# Fitting a nanobody to FtsI

The surface covered here comprises a strand, the loop leading into it and a neighboring helix of the cell division protein FtsI, from an unclassified Paenibacillus.

Target sequence: MTAVKLRYASIWEEGSSEASIVCCTTAGVGNAARAGQQRTTFAAYEPGTINIVLLVHGRMTAGCMVNAILTATEAKAAALADLDVKDHETGAMATGTTTDAIVLGVSGHDHYGVNHHYAGTATDLGGMIGRLVYGSVKESILSSQREERAL

Starting nanobody: QVQLVESGGGLVQAGGSLRLSCAASGRTDSISVMGWFRQAPGKEREFVAAIRLFVDTPYYADSVKGRFTISRDNAKNTVYLQMNSLKPEDTAVYYCAAPRGYSRPRNPENYDYWGQGTQVTVSS

Co-folded model of the target and the binder:
């Protein structure tokens, strides 16, 4: 469970004729880092992680599910970049934190009559996932920062 | 604090159109959704439309789909509700709303900031 208070959880939803998706995100960036950069590791407890839960009502192949996680990761990184979240040690633009998690749940019901094979960013399903993750990560970060500034 | 100010209400004949505006001011940088609700005399406040601002995803009540369009001006922290093919049952006070934190767009209890409302009256 994230160290971000649950009142800053961001819940987004979007539906189409082919799927319905709910995304719940909590985002803390205190230990943000850029993938691929050398740096020291976090040896002590440090609050800050991004947890993303995607619940898809519809059908997805196993490959589509892996593809959806790639798209969600892209959207998370884009949200961090657009918020100018940086690794405070190196100054580099951050792409994630130490314990980020993405959980994808798929109902598997044939309600929509479509079995999705791809969820890349430029697909309809991937576009929905991308918007939901990008917006919810950004909202969760901004909401927690707003509360801190008000105190 | 966030302040919301509605404008654009008025009297219109059935079949006509109105465009409502909601201007947000104050600490608006974290507002991720803005919604429109309405309340007719003797009725509970009901959802009309909402838009997720970071990605411009709109949501509509079934009663207004195809007739109302929600949009926004990215430069001005302003959300618009274009209301076409107006009916007498659309008569209500229309409220703009925004949450302090997250919101499910359709649920009024998840919104924390509310405007004072603008009257829309549709005559037959």
């Amino acid at each position: 469970m994230t160290a971000v208070k649950l009142r800053y959880a961001s819940i987004w939803e979007e539906g189409s004729s082919e799927a319905s998706i709910v995304c719940c995100t909590t985002a803390g960036v205190g230990n943000a880092a850029r993938a691929g950069q050398q740096r020291t590791t976090f040896a002590a407890y440090e609050p800050g992680t991004i947890n993303i839960v995607l619940l898809v009502h519809g059908r997805m192949t196993a490959g589509c599910m892996v593809n959806a996680i790639l798209t969600a990761t892209e959207a998370k990184a884009a949200a961090l970049a657009d918020l100018d979240v940086k690794d405070h040690e190196t100054g580099a633009m951050a792409t994630g934190t130490t314990t980020d998690a993405i959980v994808l749940g798929v109902s598997g019901h044939d309600h929509y009559g479509v079995n999705h094979h791809y969820a890349g960013t430029a697909t309809d399903l991937g576009g929905m996932i991308g918007r939901l993750v990008y917006g919810s990560v950004k909202e969760s970060i901004l909401s927690s920062q707003r509360e801190e500034r008000a105190l | 604090q966030v302040q919301l100010v509605e404008s654009g209400g008025g009297l219109v004949q059935a079949g006509g159109s109105l465009r409502l505006s909601c201007a947000a001011s104050g600490r608006t940088d974290s507002i991720s959704v803005m919604g429109w609700f309405r309340q007719a005399p003797g009725k509970e406040r009901e959802f009309v439309a909402a838009i997720r601002l970071f990605v411009d995803t709109p949501y509509y009540a079934d009663s207004v789909k195809g007739r109302f369009t929600i949009s926004r001006d990215n430069a001005k922290n302003t959300v618009y509700l274009q209301m076409n093919s107006l009916k007498p049952e659309d008569t209500a006070v229309y409220y703009c709303a925004a949450p302090r934190g997250y919101s499910r767009p359709r649920n009024p209890e998840n919104y924390d900031y509310w405007g004072q409302g603008t009257q829309v009256t549709v005559s037959s």

All structures and mutation effects are computed predictions, not measurements. Numbering is sequential along each chain rather than by an antibody scheme, and residues belong to the binder unless marked as the target's.

## Design 1

Problem: The starting nanobody, our first working design, has no reliable pose. What happens with isoleucine in place of Val55 and glutamate in place of both Asp56 (CDR2) and Pro108 (CDR3)?

Solution: The combination is computed to be unfavorable and is dropped. The pose remains uncertain, so contacts cannot explain why.

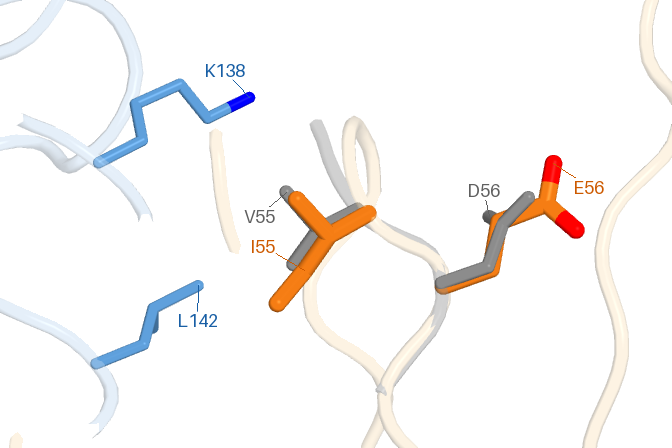
Isoleucine and glutamate (orange) in place of Val55 and Asp56 (gray) near target Lys138 and Leu142 (blue), with the old binder overlaid on the new pose. Here and below, any dashes link polar atoms that lie close in one sampled model; the discussion ignores those that don't recur across predictions.

## Design 2

Problem: From the same start, what follows from leucine in place of Phe54 and phenylalanine in place of Thr57 (CDR2), plus proline in place of Asn107 (CDR3)?

Solution: These mutations are predicted to strengthen binding greatly, giving a new working design. Leu54 rests on the target helix at Leu142, Ser143 and Arg146, Phe57 meets target Trp12, and Pro107 makes no lasting contact. Nonpolar packing plausibly helps, although no mutation is isolated.

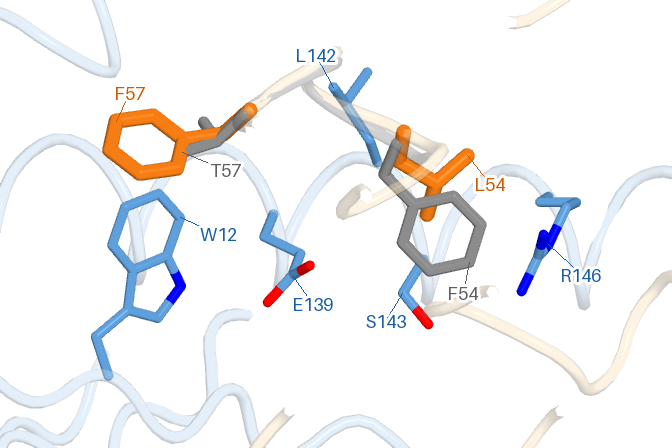
Leucine and phenylalanine in place of Phe54 and Thr57 near target Trp12 and Leu142, with the old binder overlaid on the new pose.

## Design 3

Problem: In CDR1, Asp29's backbone hydrogen-bonds to target Arg146, and Ser32 grazes target Glu139 and Arg146. Val55 lies against target Trp12, Lys138 and Glu139. What about lysine in place of Asp29, tryptophan in place of Ser32 and asparagine in place of Val55?

Solution: The set is predicted to be strongly deleterious, leaving no dependable pose. Crowding at 32 or polarity at 55 could contribute.

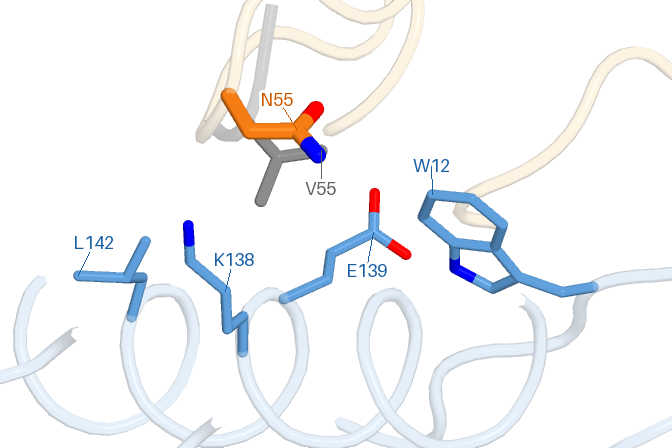
Asparagine in place of Val55, overlaid on the earlier pose near target Trp12, Lys138 and Glu139.

## Design 4

Problem: Arg52 (CDR2) forms a salt bridge with target Glu139, hydrogen-bonds to target Ile11's backbone and contacts target Trp12. Leu54 covers the helix, and Tyr102 (CDR3) touches target Ser10. How do tyrosine in place of Arg52, asparagine in place of Leu54 and tryptophan in place of Tyr102 fare?

Solution: They are computed to be highly unfavorable, and the pose becomes unreliable. Losing arginine's charge or leucine's packing may be responsible.

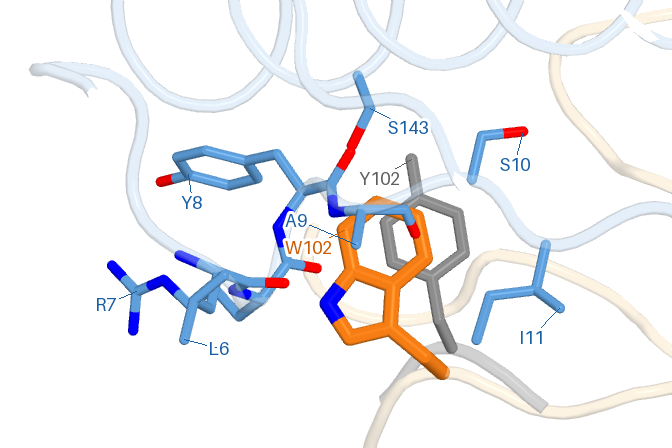
Tryptophan in place of Tyr102, overlaid on the earlier pose near target Tyr8 and Ser10.

## Design 5

Problem: What does arginine in place of Tyr102, which leans on target Ser10, do alone?

Solution: It is predicted to be neutral and is not kept. Arginine hydrogen-bonds to target Ser143 and the backbone of target Arg7, Tyr8 and Ala9. The cost of stripping water from its charge may offset these bonds.

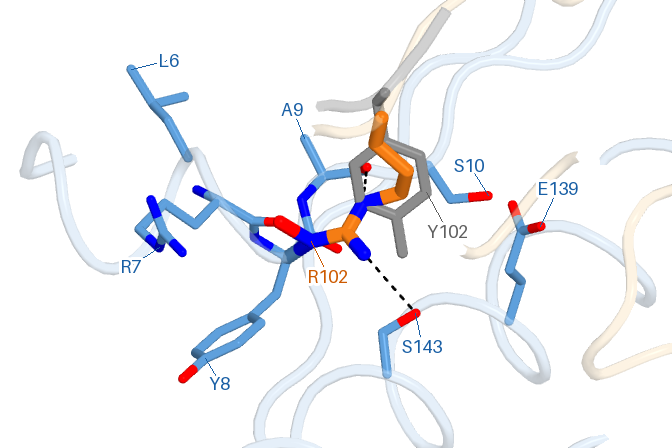
Arginine in place of Tyr102 beside target Arg7, Tyr8, Ala9 and Ser143.

## Design 6

Problem: Asp29's backbone bonds to target Arg146, Tyr59 brushes target Trp12, and Arg104 pairs with target Glu13. What comes of glutamate in place of Asp29, methionine in place of Tyr59 and tyrosine in place of Arg104?

Solution: The computed effect is neutral, so the working design stands. The backbone bond persists, while Met59 has no stable contact. Tyr104 meets target Ile11 and hydrogen-bonds to target Glu13, whose salt bridge passes to binder Arg106, perhaps an even exchange.

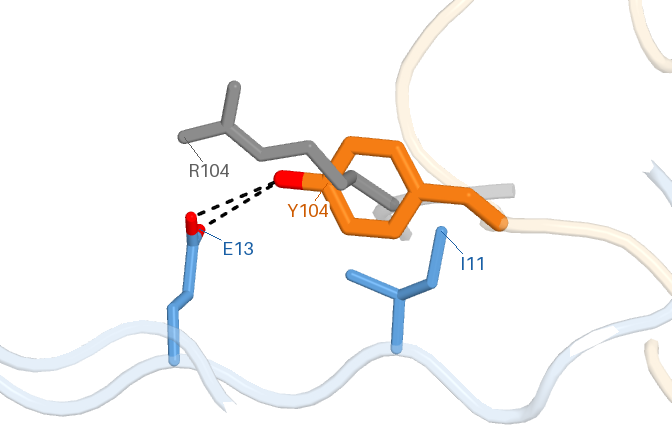
Tyrosine in place of Arg104 beside target Ile11 and Glu13.

## Design 7

Problem: Ser30 and Ser32 skim target Arg146, while Phe57 lies against target Trp12. What happens with arginine in place of Ser30, alanine in place of Ser32 and glycine in place of Phe57?

Solution: Predicted binding is essentially unchanged, and none is kept. Arg30 gains a salt bridge to target Glu147, Ala32 stays peripheral, and Gly57 loses the aromatic contact. Gain and loss may cancel.

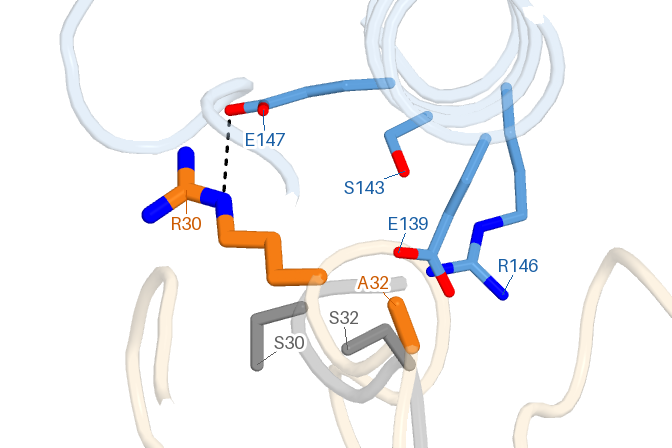
Arginine and alanine in place of Ser30 and Ser32 near target Arg146 and Glu147.

## Design 8

Problem: Leu54 contacts target Leu142, Ser143 and Arg146. What does asparagine in place of Leu54 do by itself?

Solution: It is predicted to weaken binding sharply, and no credible pose remains. Asparagine is similar in size but polar, suggesting that this helix patch needs a nonpolar partner.

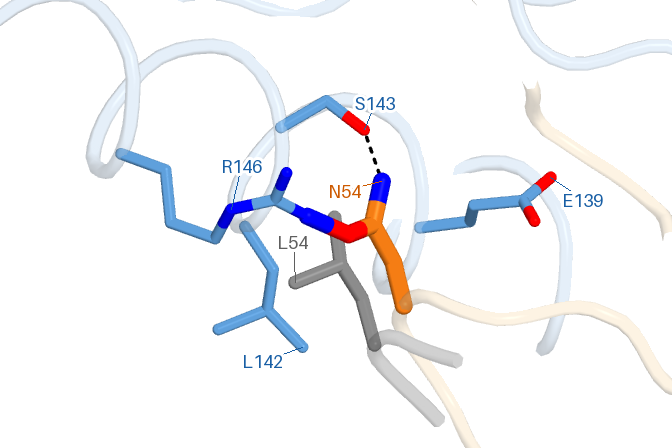
Asparagine in place of Leu54 near target Leu142, Ser143 and Arg146.

## Design 9

Problem: Val55 nestles against target Trp12, Lys138 and Glu139. How does isoleucine in place of Val55 fare?

Solution: The mutation is predicted to be neutral, so valine stays. Isoleucine keeps the same partners, and Arg104 gains contact with target Ile11. The extra carbon apparently fits.

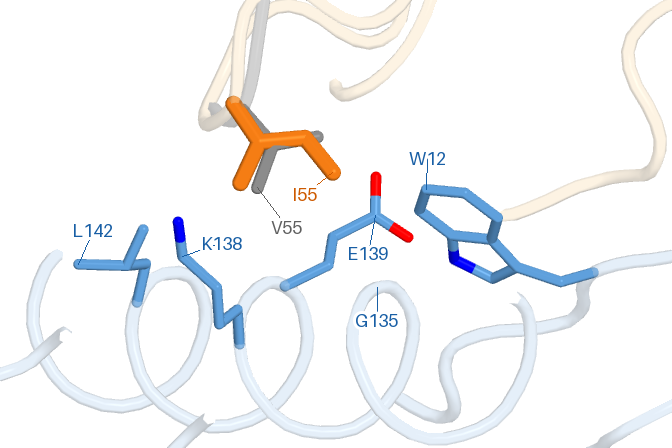
Isoleucine in place of Val55 beside target Trp12, Lys138 and Glu139.

## Design 10

Problem: What results from phenylalanine in place of Asp29, whose backbone bonds to target Arg146?

Solution: A neutral prediction leaves the working design unchanged. The bond survives, presumably because it does not use the side chain.

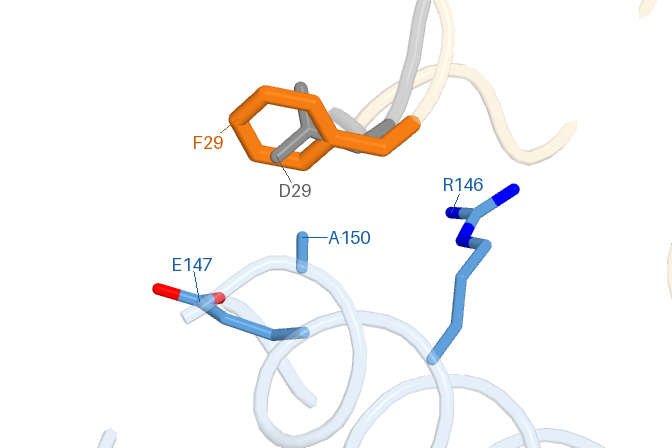
Phenylalanine in place of Asp29 near target Arg146, Glu147 and Ala150.

## Design 11

Problem: Arg52 links target Ile11, Trp12 and Glu139, Phe57 touches target Trp12, and Arg104 pairs with target Glu13. What about phenylalanine in place of Arg52, alanine in place of Phe57 and asparagine in place of Arg104?

Solution: Together they are computed to be very unfavorable, with no trustworthy pose. Positions 57 and 104 tolerate other replacements, so suspicion falls on losing Arg52.

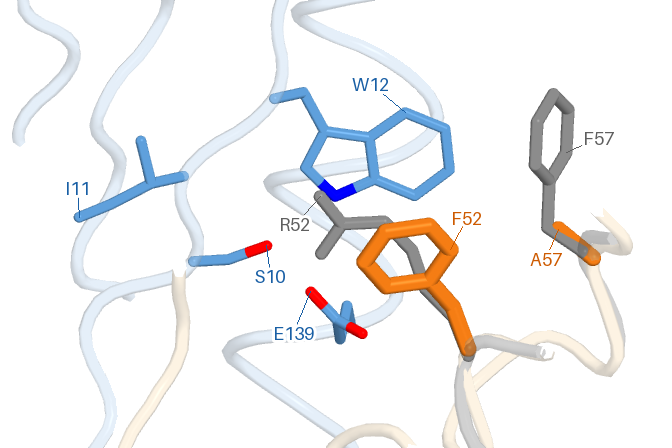
Phenylalanine and alanine in place of Arg52 and Phe57, overlaid on the earlier pose near target Trp12 and Glu139.

## Design 12

Problem: Val55 contacts target Trp12, Lys138 and Glu139, whereas Pro99 and Asn110 (CDR3) lack consistent target partners. What follows from isoleucine in place of Val55, glutamine in place of Pro99 and glutamate in place of Asn110?

Solution: This set is predicted to be beneficial and joins the working design. Tyr102 gains a backbone-to-backbone hydrogen bond with target Ile11, packing against target Ser143 and a hydrogen bond to target Arg146. Ile55 keeps its partners and is neutral alone, so Gln99 and Glu110, still without lasting contacts, may act by reshaping CDR3.

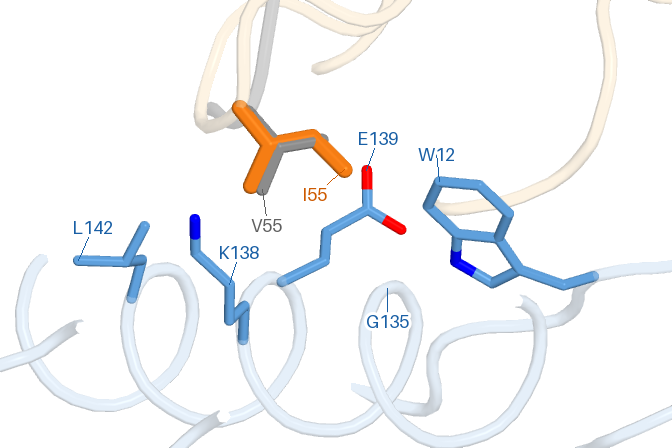
Isoleucine in place of Val55 near target Trp12, Gly135 and Lys138.

## Design 13

Problem: Tyr102 now lies against target Tyr8, Ser10, Glu139 and Ser143, and bonds to target Ile11 and Arg146. What does methionine in place of Tyr102 do?

Solution: Methionine is computed to be favorable and is carried forward. It gives up the bond to target Arg146, keeps the other contacts and adds target Ala9, while Asp29 settles against target Arg146. A flexible, uncharged chain may fit between strand and helix better than a rigid ring.

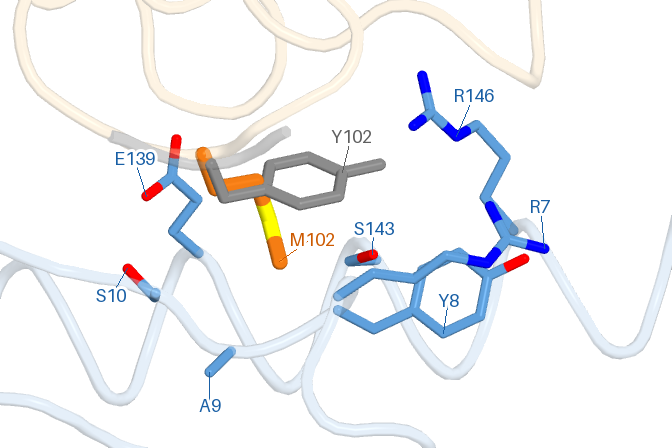
Methionine in place of Tyr102 among target Tyr8, Ala9, Ser10 and Ser143.

## Design 14

Problem: Ile31's backbone bonds to target Arg146, while Arg52 and Met102 each span the target strand and helix. How do threonine in place of Ile31, methionine in place of Arg52 and tyrosine in place of Met102 fare?

Solution: They are predicted to be severely deleterious, and the pose is no longer well defined. Tyr102 supports a pose in earlier designs, so losing Arg52's salt bridge and hydrogen bond seems the likelier main cause.

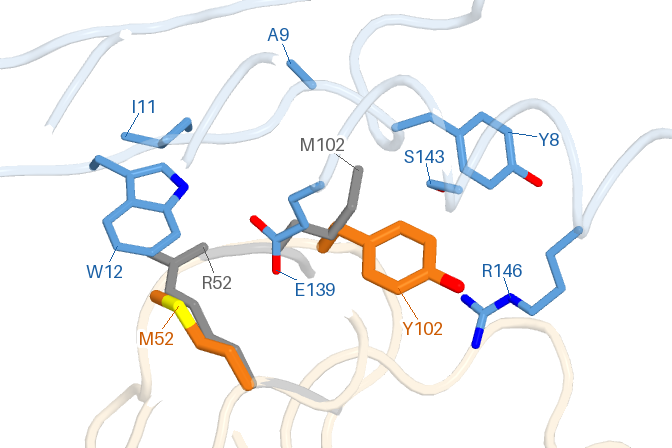
Tyrosine and methionine in place of Met102 and Arg52, overlaid on the earlier pose near target Ile11 and Glu139.

## Design 15

Problem: Ser32 grazes target Arg146, Ile55 rests on target Trp12, Lys138 and Glu139, and Arg104 now only brushes target Ile11 and Glu13. What about phenylalanine in place of Ser32, asparagine in place of Ile55 and tyrosine in place of Arg104?

Solution: The trio is predicted to weaken binding greatly. The pose shifts, with Phe32 against the helix, Tyr104 on target Ile11 and Val22, and Asn55 retaining only target Trp12. Ile31 and Leu54 both lose target Arg146, and the new contacts apparently cannot compensate.

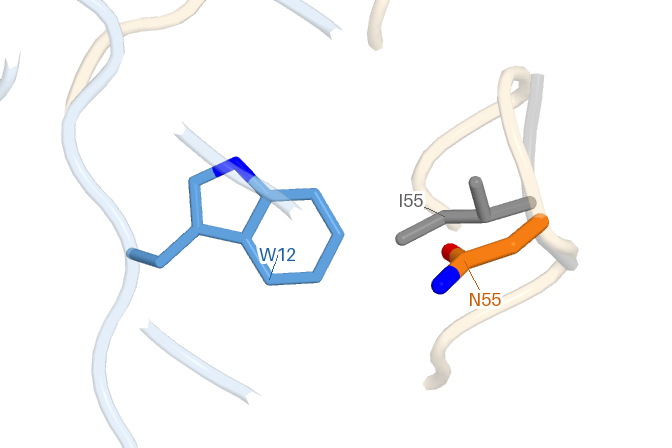
Asparagine in place of Ile55 near target Trp12, with the old binder overlaid on the new pose.

## Design 16

Problem: Arg52 and Ile55 both contact target Trp12 and Glu139, and Ser103 skims target Ile11. What comes of phenylalanine in place of Arg52, glutamate in place of Ile55 and tyrosine in place of Ser103?

Solution: The design is computed to be strongly unfavorable and cannot be placed reliably. Removing a positive charge and adding a negative one beside target Glu139 may turn attraction into repulsion.

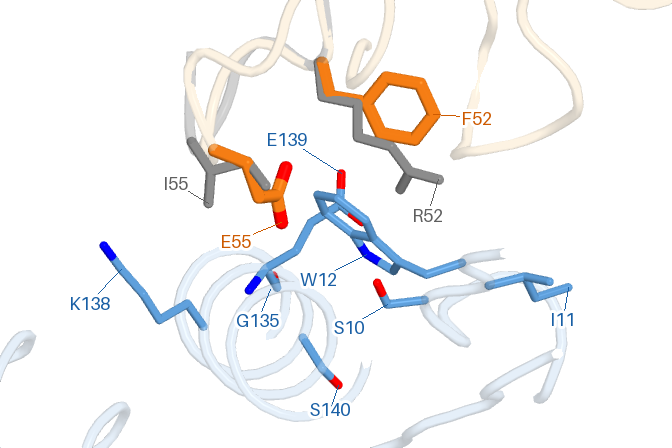
Phenylalanine and glutamate in place of Arg52 and Ile55, overlaid on the earlier pose near target Trp12 and Glu139.

## Design 17

Problem: Asp29 now rests against target Arg146 besides bonding to it through the backbone. What does tyrosine in place of Asp29 do?

Solution: Tyrosine is predicted to be highly deleterious, leaving the pose unresolved. Aspartate may matter more in this working design, but given phenylalanine's earlier neutrality, the contacts do not fully explain the loss.

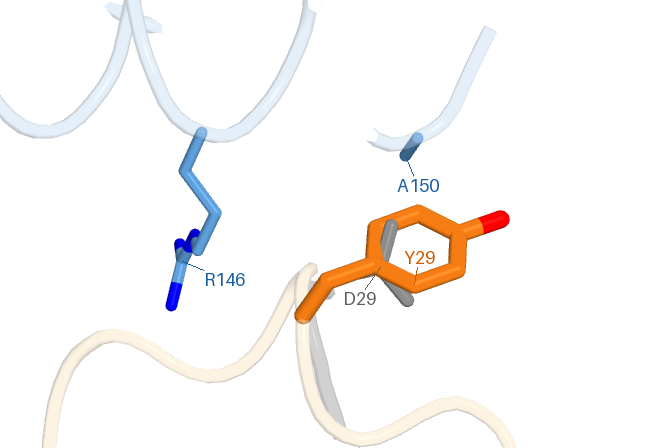
Tyrosine in place of Asp29, overlaid on the earlier pose near target Arg146 and Ala150.

## Design 18

Problem: Leu54 sits on target Leu142, Ser143 and Arg146. How does tryptophan in place of Leu54 fare?

Solution: It is computed to be very unfavorable. Tryptophan trades target Leu142 for target Glu139, Asp29 and Ile31 lose their bonds to target Arg146, and binder Arg72 approaches that like charge. The large ring probably pushes CDR1 out of position.

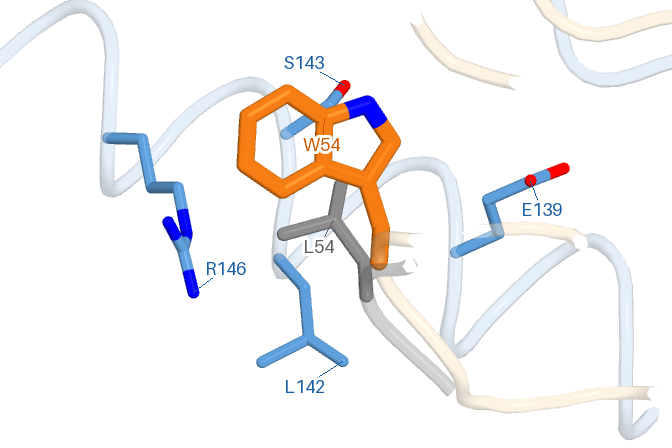
Tryptophan in place of Leu54 beside target Glu139, Leu142 and Arg146.

## What this target wants

Design 13 is the best overall, predicted to bind far better than the start, with moderate confidence in its interface. It carries the mutations to Leu54, Ile55, Phe57, Gln99, Met102, Pro107 and Glu110.

Final sequence: QVQLVESGGGLVQAGGSLRLSCAASGRTDSISVMGWFRQAPGKEREFVAAIRLLIDFPYYADSVKGRFTISRDNAKNTVYLQMNSLKPEDTAVYYCAAQRGMSRPRPPEEYDYWGQGTQVTVSS

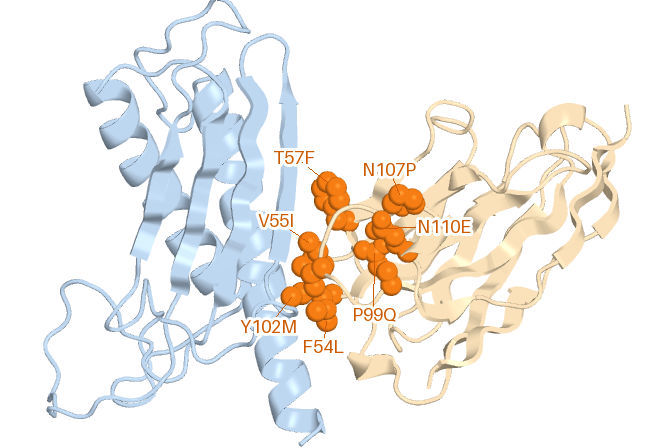
The final complex, with the target pale blue, the binder pale orange and side chains differing from the start as orange spheres.

The predictions favor a binder that holds strand and helix together. Arginine at 52 links target Ile11 and Glu139, and every design replacing it fares much worse, though always alongside other mutations. Position 54 favors a medium-sized nonpolar side chain, 55 accepts valine or isoleucine, and 102 prefers flexible methionine to tyrosine. Phe57 covers target Trp12 but appears more replaceable, while the backbones of 29 and 31 hold target Arg146.

The predictions argue against polar asparagine or bulky tryptophan at 54, tyrosine at 29 and, less certainly, polar residues at 55 or large rings at 32.